# Nanobody mutations at a helical surface of HPr

The site considered here, on the phosphocarrier protein HPr from the Terrabacteria group, posed a problem of mixed chemistry. Helical isoleucine and leucine side chains lay among serines, beside strands bearing acidic residues. A binder had to cover the nonpolar surface while compensating the polar groups it removed from water.

Target sequence: MYTEKIVIKNKTGLHARPASELVELSSKFQSEIILMVEDDDEVNAKSIISVLSGGIMPDTEVLLQVEGTDEKEAGAALSEFLHNLPD

Starting nanobody: DVQLVESGGGLVQAGGSLRLSCAASGFTISENYVYWGRQAPGKGREWVSDINSDTGETYYASSVKGRFTISRDNAKNTLYLQMNNLKPEDTALYYCVKVVELPGGIFRKVWGQGTQVTVSS

In silico complex, binder last:
Amino acid sequence: MYTEKIVIKNKTGLHARPASELVELSSKFQSEIILMVEDDDEVNAKSIISVLSGGIMPDTEVLLQVEGTDEKEAGAALSEFLHNLPD
Amino acid sequence: DVQLVESGGGLVQAGGSLRLSCAASGFTISENYVYWGRQAPGKGREWVSDINSDTGETYYASSVKGRFTISRDNAKNTLYLQMNNLKPEDTALYYCVKVVELPGGIFRKVWGQGTQVTVSS
């Protein structure tokens, strides 16, 4: 399983456009892709509804969890995307 | 007026089952972003499950995957959550939420009042 802690640094967080781009990227991979937000919140990165439900604001620390046959490739791609979120 | 009314909660023993309903009025569930969430006592609200309006694809929080099944009846404009093999940690207020996309990329949530599920050991 690929895991990485990432702090969301763009000015707007995972609002509509970055959320849509995250979902589109995540859907290209076989692996399950989860963002854990605080202790209680879980976001499925393949569901636009789930991502929006998370209300991920700037400076939120998320735990990226990727598990599947392509988890290394998916983890690297998602890590790059989350570190370089547009404003 | 947009309204979400949950029902089907109750007291059930561990290992039991419940089916929750979320009846929507003022909007069409199949054309909107709607999800099941829950809030356990003393804890924050968490996303539980949703179904994609366009593809019908379903998504679940890892804590409920394999035990809960979301479904939708478009003719009745109702969202369902079948909960099987219930555990005490599933005890929570269960609610459905509509996510509204406004001009300018702004999102607002509309909440149902919720239905209480209590799972005894």

All structures and binding effects described here were computed, and none was measured. Residues are numbered sequentially along each chain, without an antibody numbering scheme. Each variant was compared with its parent, the best design at that point.

## D50W and F107Y

In the presence of D50W and F107Y, predicted binding was greatly diminished. In the parent, CDR2 Asp50 hydrogen-bonded to target Ser47 and the Ser50 backbone while touching Ile49, and CDR3 Phe107 rested against target Ala16 and Leu52. The variant had no reliable pose. A bulky indole probably could not replace the carboxylate, although the added hydroxyl at position 107 may also have contributed.

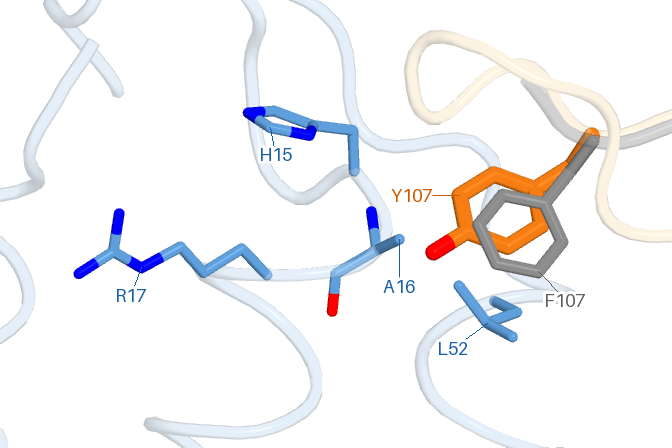
F107Y overlaid on the parent's pose, with the old side chain gray, the new one orange, and target His15, Ala16, Arg17 and Leu52 blue. Dashes in these pictures mark polar contacts in a single prediction; a bond that most other predictions lack is treated as absent in the text.

## Y35A

The computed effect of Y35A was strongly negative for binding. CDR1 Tyr35 had lain against target Ile49 and Ser53, and no convincing complex emerged without it. A methyl group was presumably too short to reach that surface.

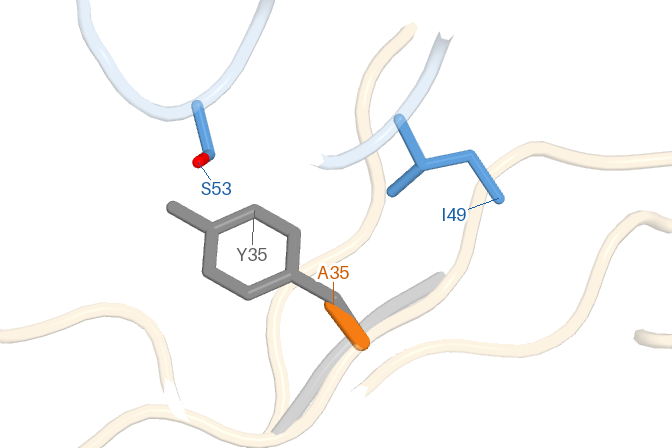
Y35A overlaid on the parent's pose, beside target Ile49 and Ser53.

## D50N and V99E

Against the parent, D50N with V99E was predicted to give a far poorer binder. Asparagine kept the approximate shape of Asp50 but lost its charge, while glutamate put a charge where CDR3 Val99 had grazed target Leu52. Either could have been costly, and the uncertain pose did not distinguish them.

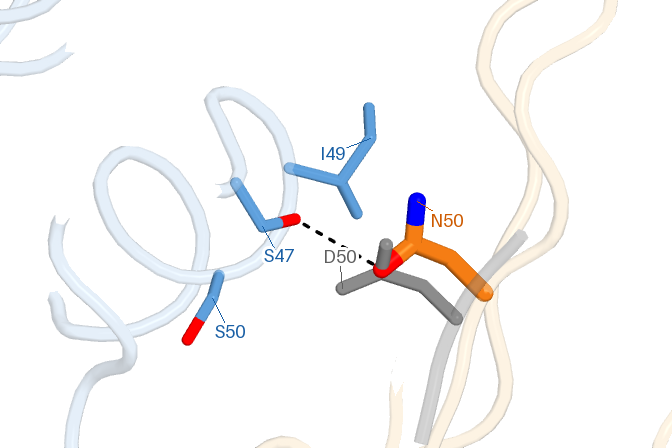
D50N with target Ser47, Ile49 and Ser50.

## E101F

After E101F, the modelled affinity was much lower. CDR3 Glu101 had only brushed target Ala16, yet the variant could not be placed reliably. The contacts did not explain so large a loss.

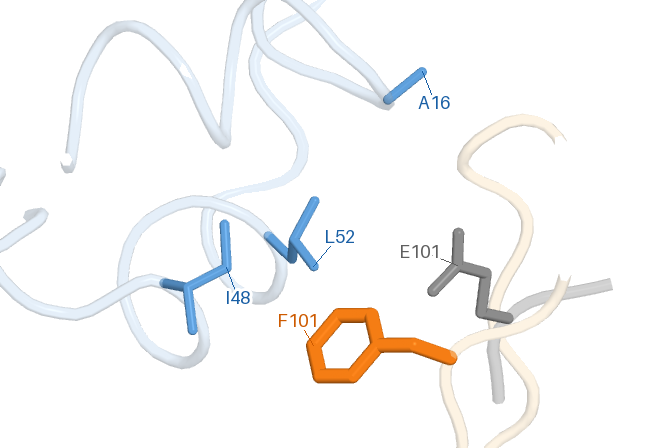
E101F with target Ala16, Ile48 and Leu52.

## D50T

With D50T present, predicted binding fell sharply, and no dependable pose remained. This single mutation showed that replacing Asp50 could suffice for a large loss. Neutral, branched threonine probably could not reproduce the hydrogen bonds that the carboxylate accepted from target Ser47 and the Ser50 backbone.

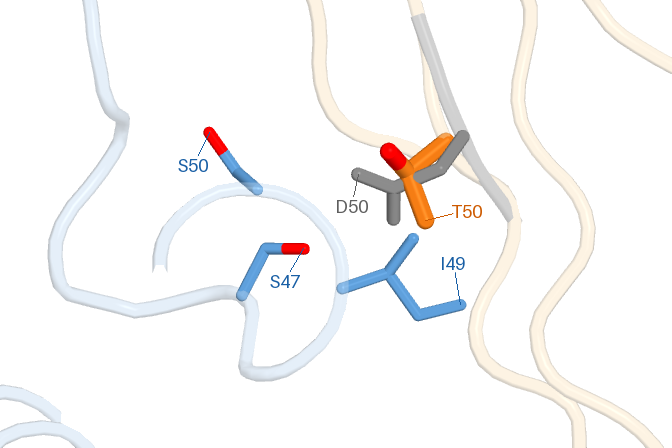
D50T overlaid on the parent's pose, beside target Ser47, Ile49 and Ser50.

## Y35S

Computed against the parent, Y35S was highly unfavorable for binding and left the complex ill defined. Serine retained a hydroxyl but fared like alanine, suggesting that the ring and reach of Tyr35 were needed to cover target Ile49 and Ser53.

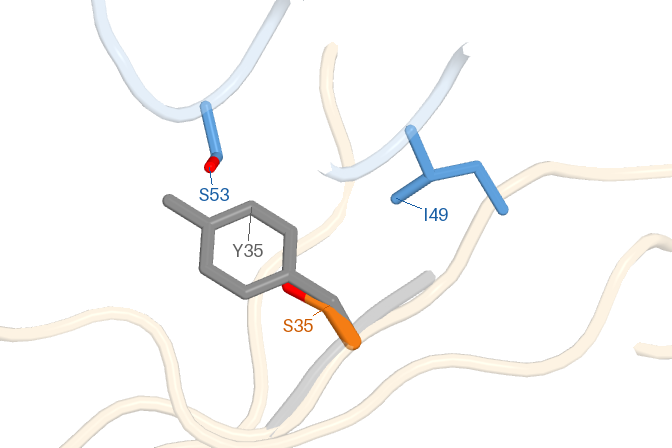
Y35S overlaid on the parent's pose, beside target Ile49 and Ser53.

## D50L and V99I

D50L with V99I was predicted to leave the nanobody a much poorer binder, without a trustworthy pose. Leucine resembled Asp50 in branching but offered the target serines no hydrogen-bond acceptor. That seemed a likelier cause than the extra carbon near target Leu52, although V99I was not tested alone.

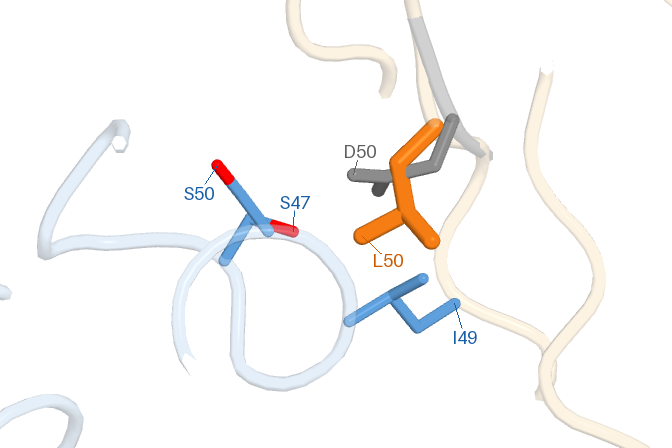
D50L overlaid on the parent's pose, beside target Ser47, Ile49 and Ser50.

## Y33V

After Y33V, the expected affinity was far lower. CDR1 Tyr33 had spanned target Ile48, Ile49 and Leu52, whereas the variant's placement was uncertain. Valine, though hydrophobic, was probably too small to cover this patch.

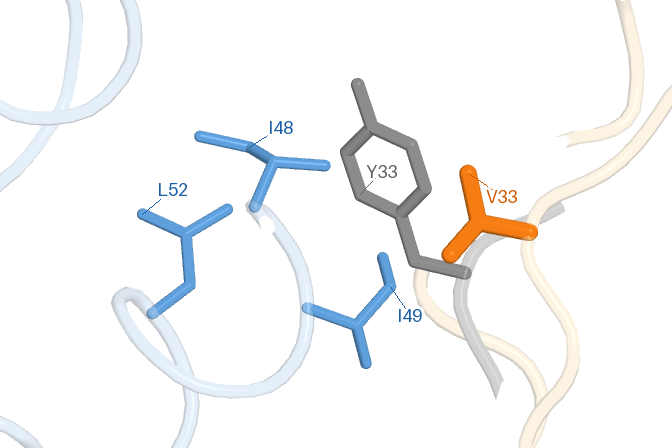
Y33V with target Ile48, Ile49 and Leu52.

## Y33F and V34F

In the presence of Y33F and V34F, modelled binding was diminished. Phe33 still met target Ile49 and Leu52 but no longer Ile48, while binder residue 34 only skimmed target Ile49 before and after. The loss could not be apportioned between the missing hydroxyl and the added bulk at position 34.

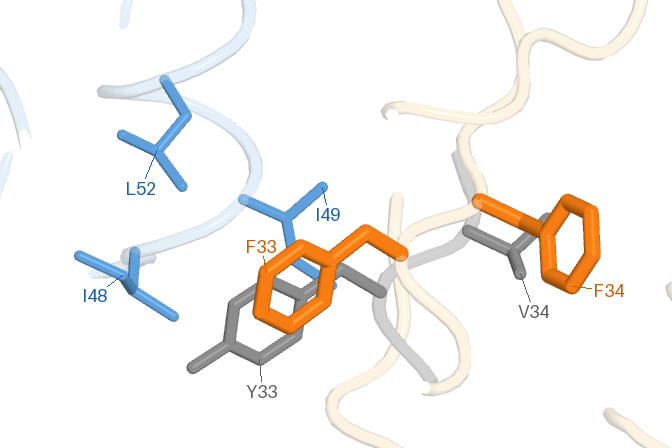
Y33F and V34F with target Ile48, Ile49 and Leu52.

## D50F and Y59D

The computed outcome of D50F with Y59D was strongly negative, with no credible bound arrangement. CDR2 Tyr59 had lain along target Lys46 and Ser47 and hydrogen-bonded to the Lys46 backbone. The pair removed both this ring and the Asp50 carboxylate, plausibly disrupting neighboring interactions around target Ser47.

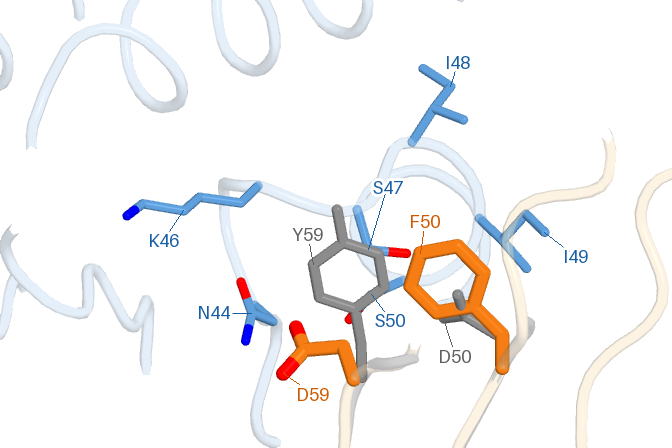
D50F and Y59D overlaid on the parent's pose, near target Lys46, Ser47, Ile49 and Ser50.

## I29V and S53N

Against the parent, I29V with S53N was predicted to give a better binder. Neither binder position, 29 in CDR1 or 53 in CDR2, touched HPr consistently before or after mutation, so the contacts offered no explanation. An indirect effect on loop conformation was possible. Both mutations were carried forward in the new parent.

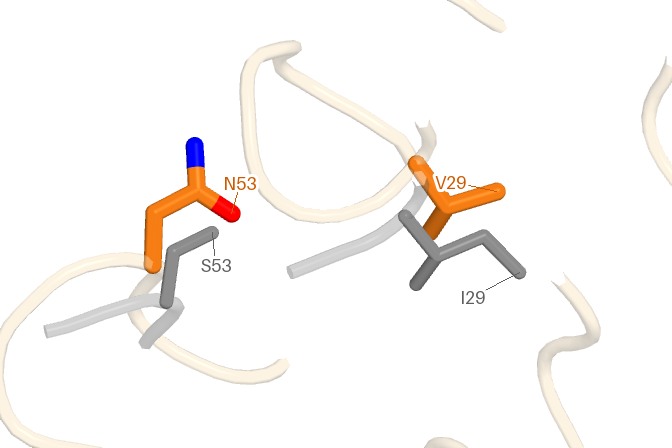
Binder mutations I29V and S53N, with no target residue near enough to be drawn.

## Y35T and G105L

After Y35T and G105L, the predicted affinity was much lower and the pose unresolved. Threonine removed the ring over target Ile49 and Ser53, as alanine and serine had. Leucine may also have crowded or constrained CDR3, where Gly105 had lightly touched target His15.

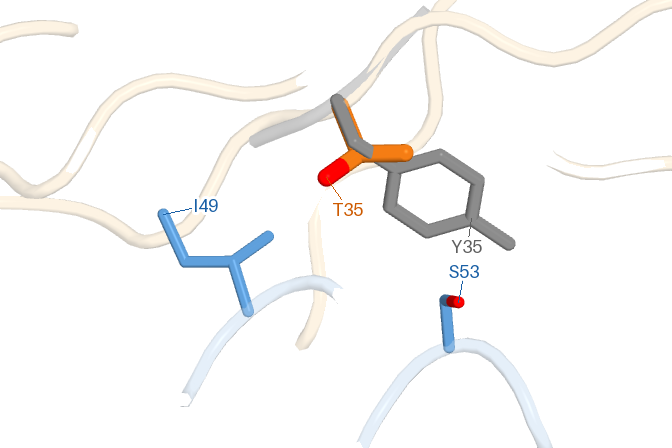
Y35T overlaid on the parent's pose, beside target Ile49 and Ser53.

## F107R

With F107R present, computed binding was severely diminished, and no reliable complex was obtained. In this parent, Phe107 had nestled against target His15, Ala16 and Leu52. A flexible, charged arginine was probably a poor match for that largely nonpolar surface.

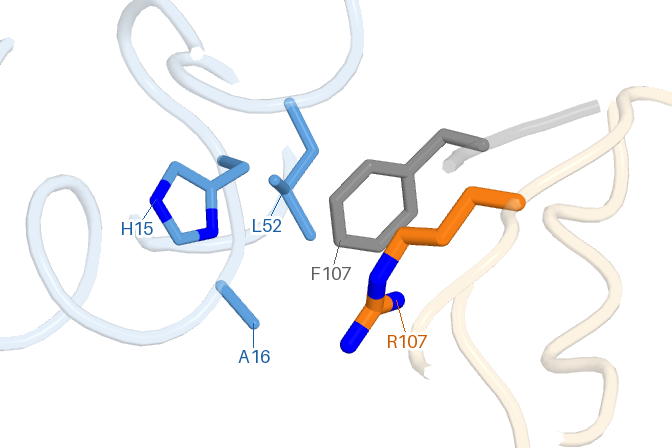
F107R overlaid on the parent's pose, beside target His15, Ala16 and Leu52.

## Y33W and Y59F

Computed against the parent, Y33W with Y59F was positive for binding. Trp33 contacted target Ile49 and Leu52 but not Ile48, while Phe59 stayed against target Lys46 and Ser47 without the backbone hydrogen bond. The broader indole may have covered the aliphatic patch better, though neither mutation was isolated. Since Phe33 had also lost target Ile48, that contact alone did not appear decisive. This variant became the parent.

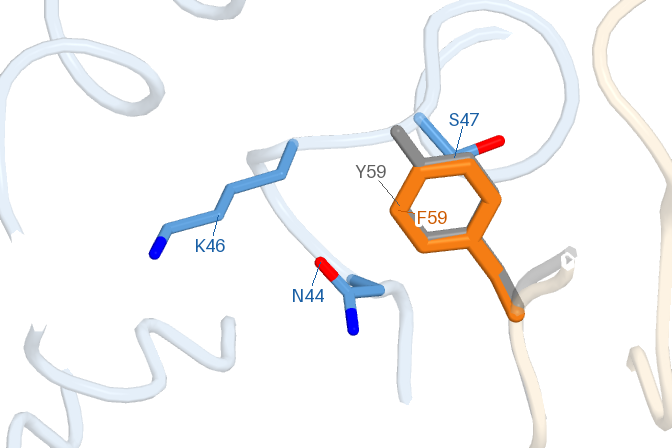
Y59F with target Asn44, Lys46 and Ser47.

## V99L

V99L was predicted to make the nanobody a better binder than its parent. Val99 had rested on target Leu52 alone, whereas Leu99 also reached Ile49, suggesting that the longer side chain filled the interface more completely. Elsewhere, binder Trp33 gained contact with target Ile48, and binder Gly105 formed a backbone-to-backbone hydrogen bond with target Ala16, although binder Phe107 lost target His15. The mutation was retained.

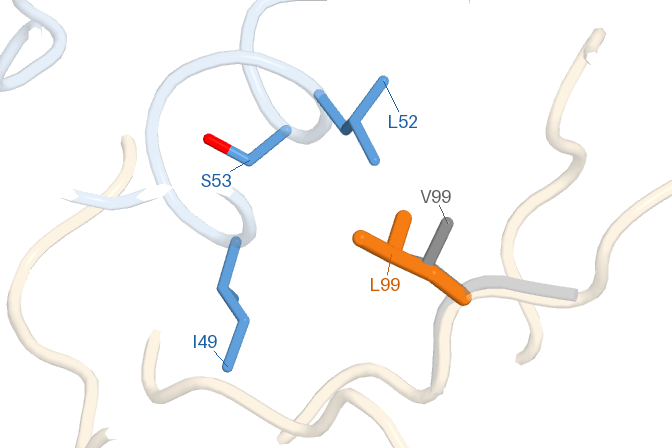
V99L with target Ile49, Leu52 and Ser53.

## I51F

After I51F, the modelled affinity was about the same. Either side chain at this CDR2 position made only marginal contact with target Ile49, and binder Phe59 lost contact with target Asn44 at no evident cost. The parent was kept.

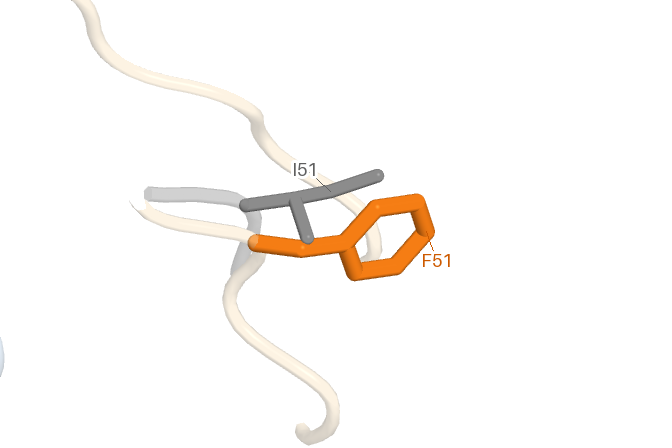
I51F, with no target residue near enough to be drawn.

## What the predictions favored

The best design combined I29V, Y33W, S53N, Y59F and V99L. It was predicted to bind far better than the starting nanobody, through a confidently modelled interface.

Final sequence: DVQLVESGGGLVQAGGSLRLSCAASGFTVSENWVYWGRQAPGKGREWVSDINNDTGETFYASSVKGRFTISRDNAKNTLYLQMNNLKPEDTALYYCVKLVELPGGIFRKVWGQGTQVTVSS

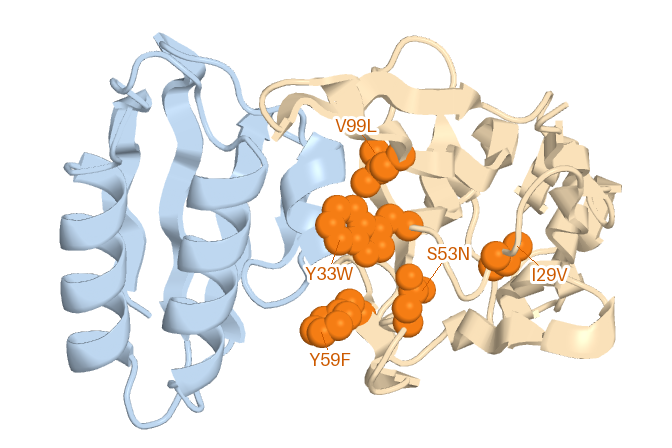
The final complex, with HPr pale blue, the nanobody pale orange and side chains that differ from the start as orange spheres.

The predictions favored broad hydrophobic cover of target Ile48, Ile49 and Leu52, supplied by aromatic residues at binder positions 33 and 35 and by leucine at 99. Binder Phe107 extended this cover to target Ala16. Alongside it, they favored aspartate at binder position 50, accepting hydrogen bonds from target Ser47 and Ser50, and a ring at position 59, whose hydroxyl appeared dispensable.

Several other contacts were never varied, so their importance remained untested. In the framework, Trp47 lay against target Glu42, Asn44, Ser50 and Ser53. Binder Ala61 touched target Glu42, binder Ser62 hydrogen-bonded to it, and binder Lys65 formed a salt bridge with target Glu32. CDR3 Lys109 hydrogen-bonded to the backbone of target Ser53.

The predictions disfavored small side chains at binder positions 33 and 35, arginine at 107, phenylalanine at 101 and every variant that replaced Asp50. Overall, they favored keeping that carboxylate and the aromatic rings while extending nonpolar contact over target Ile49 and Leu52.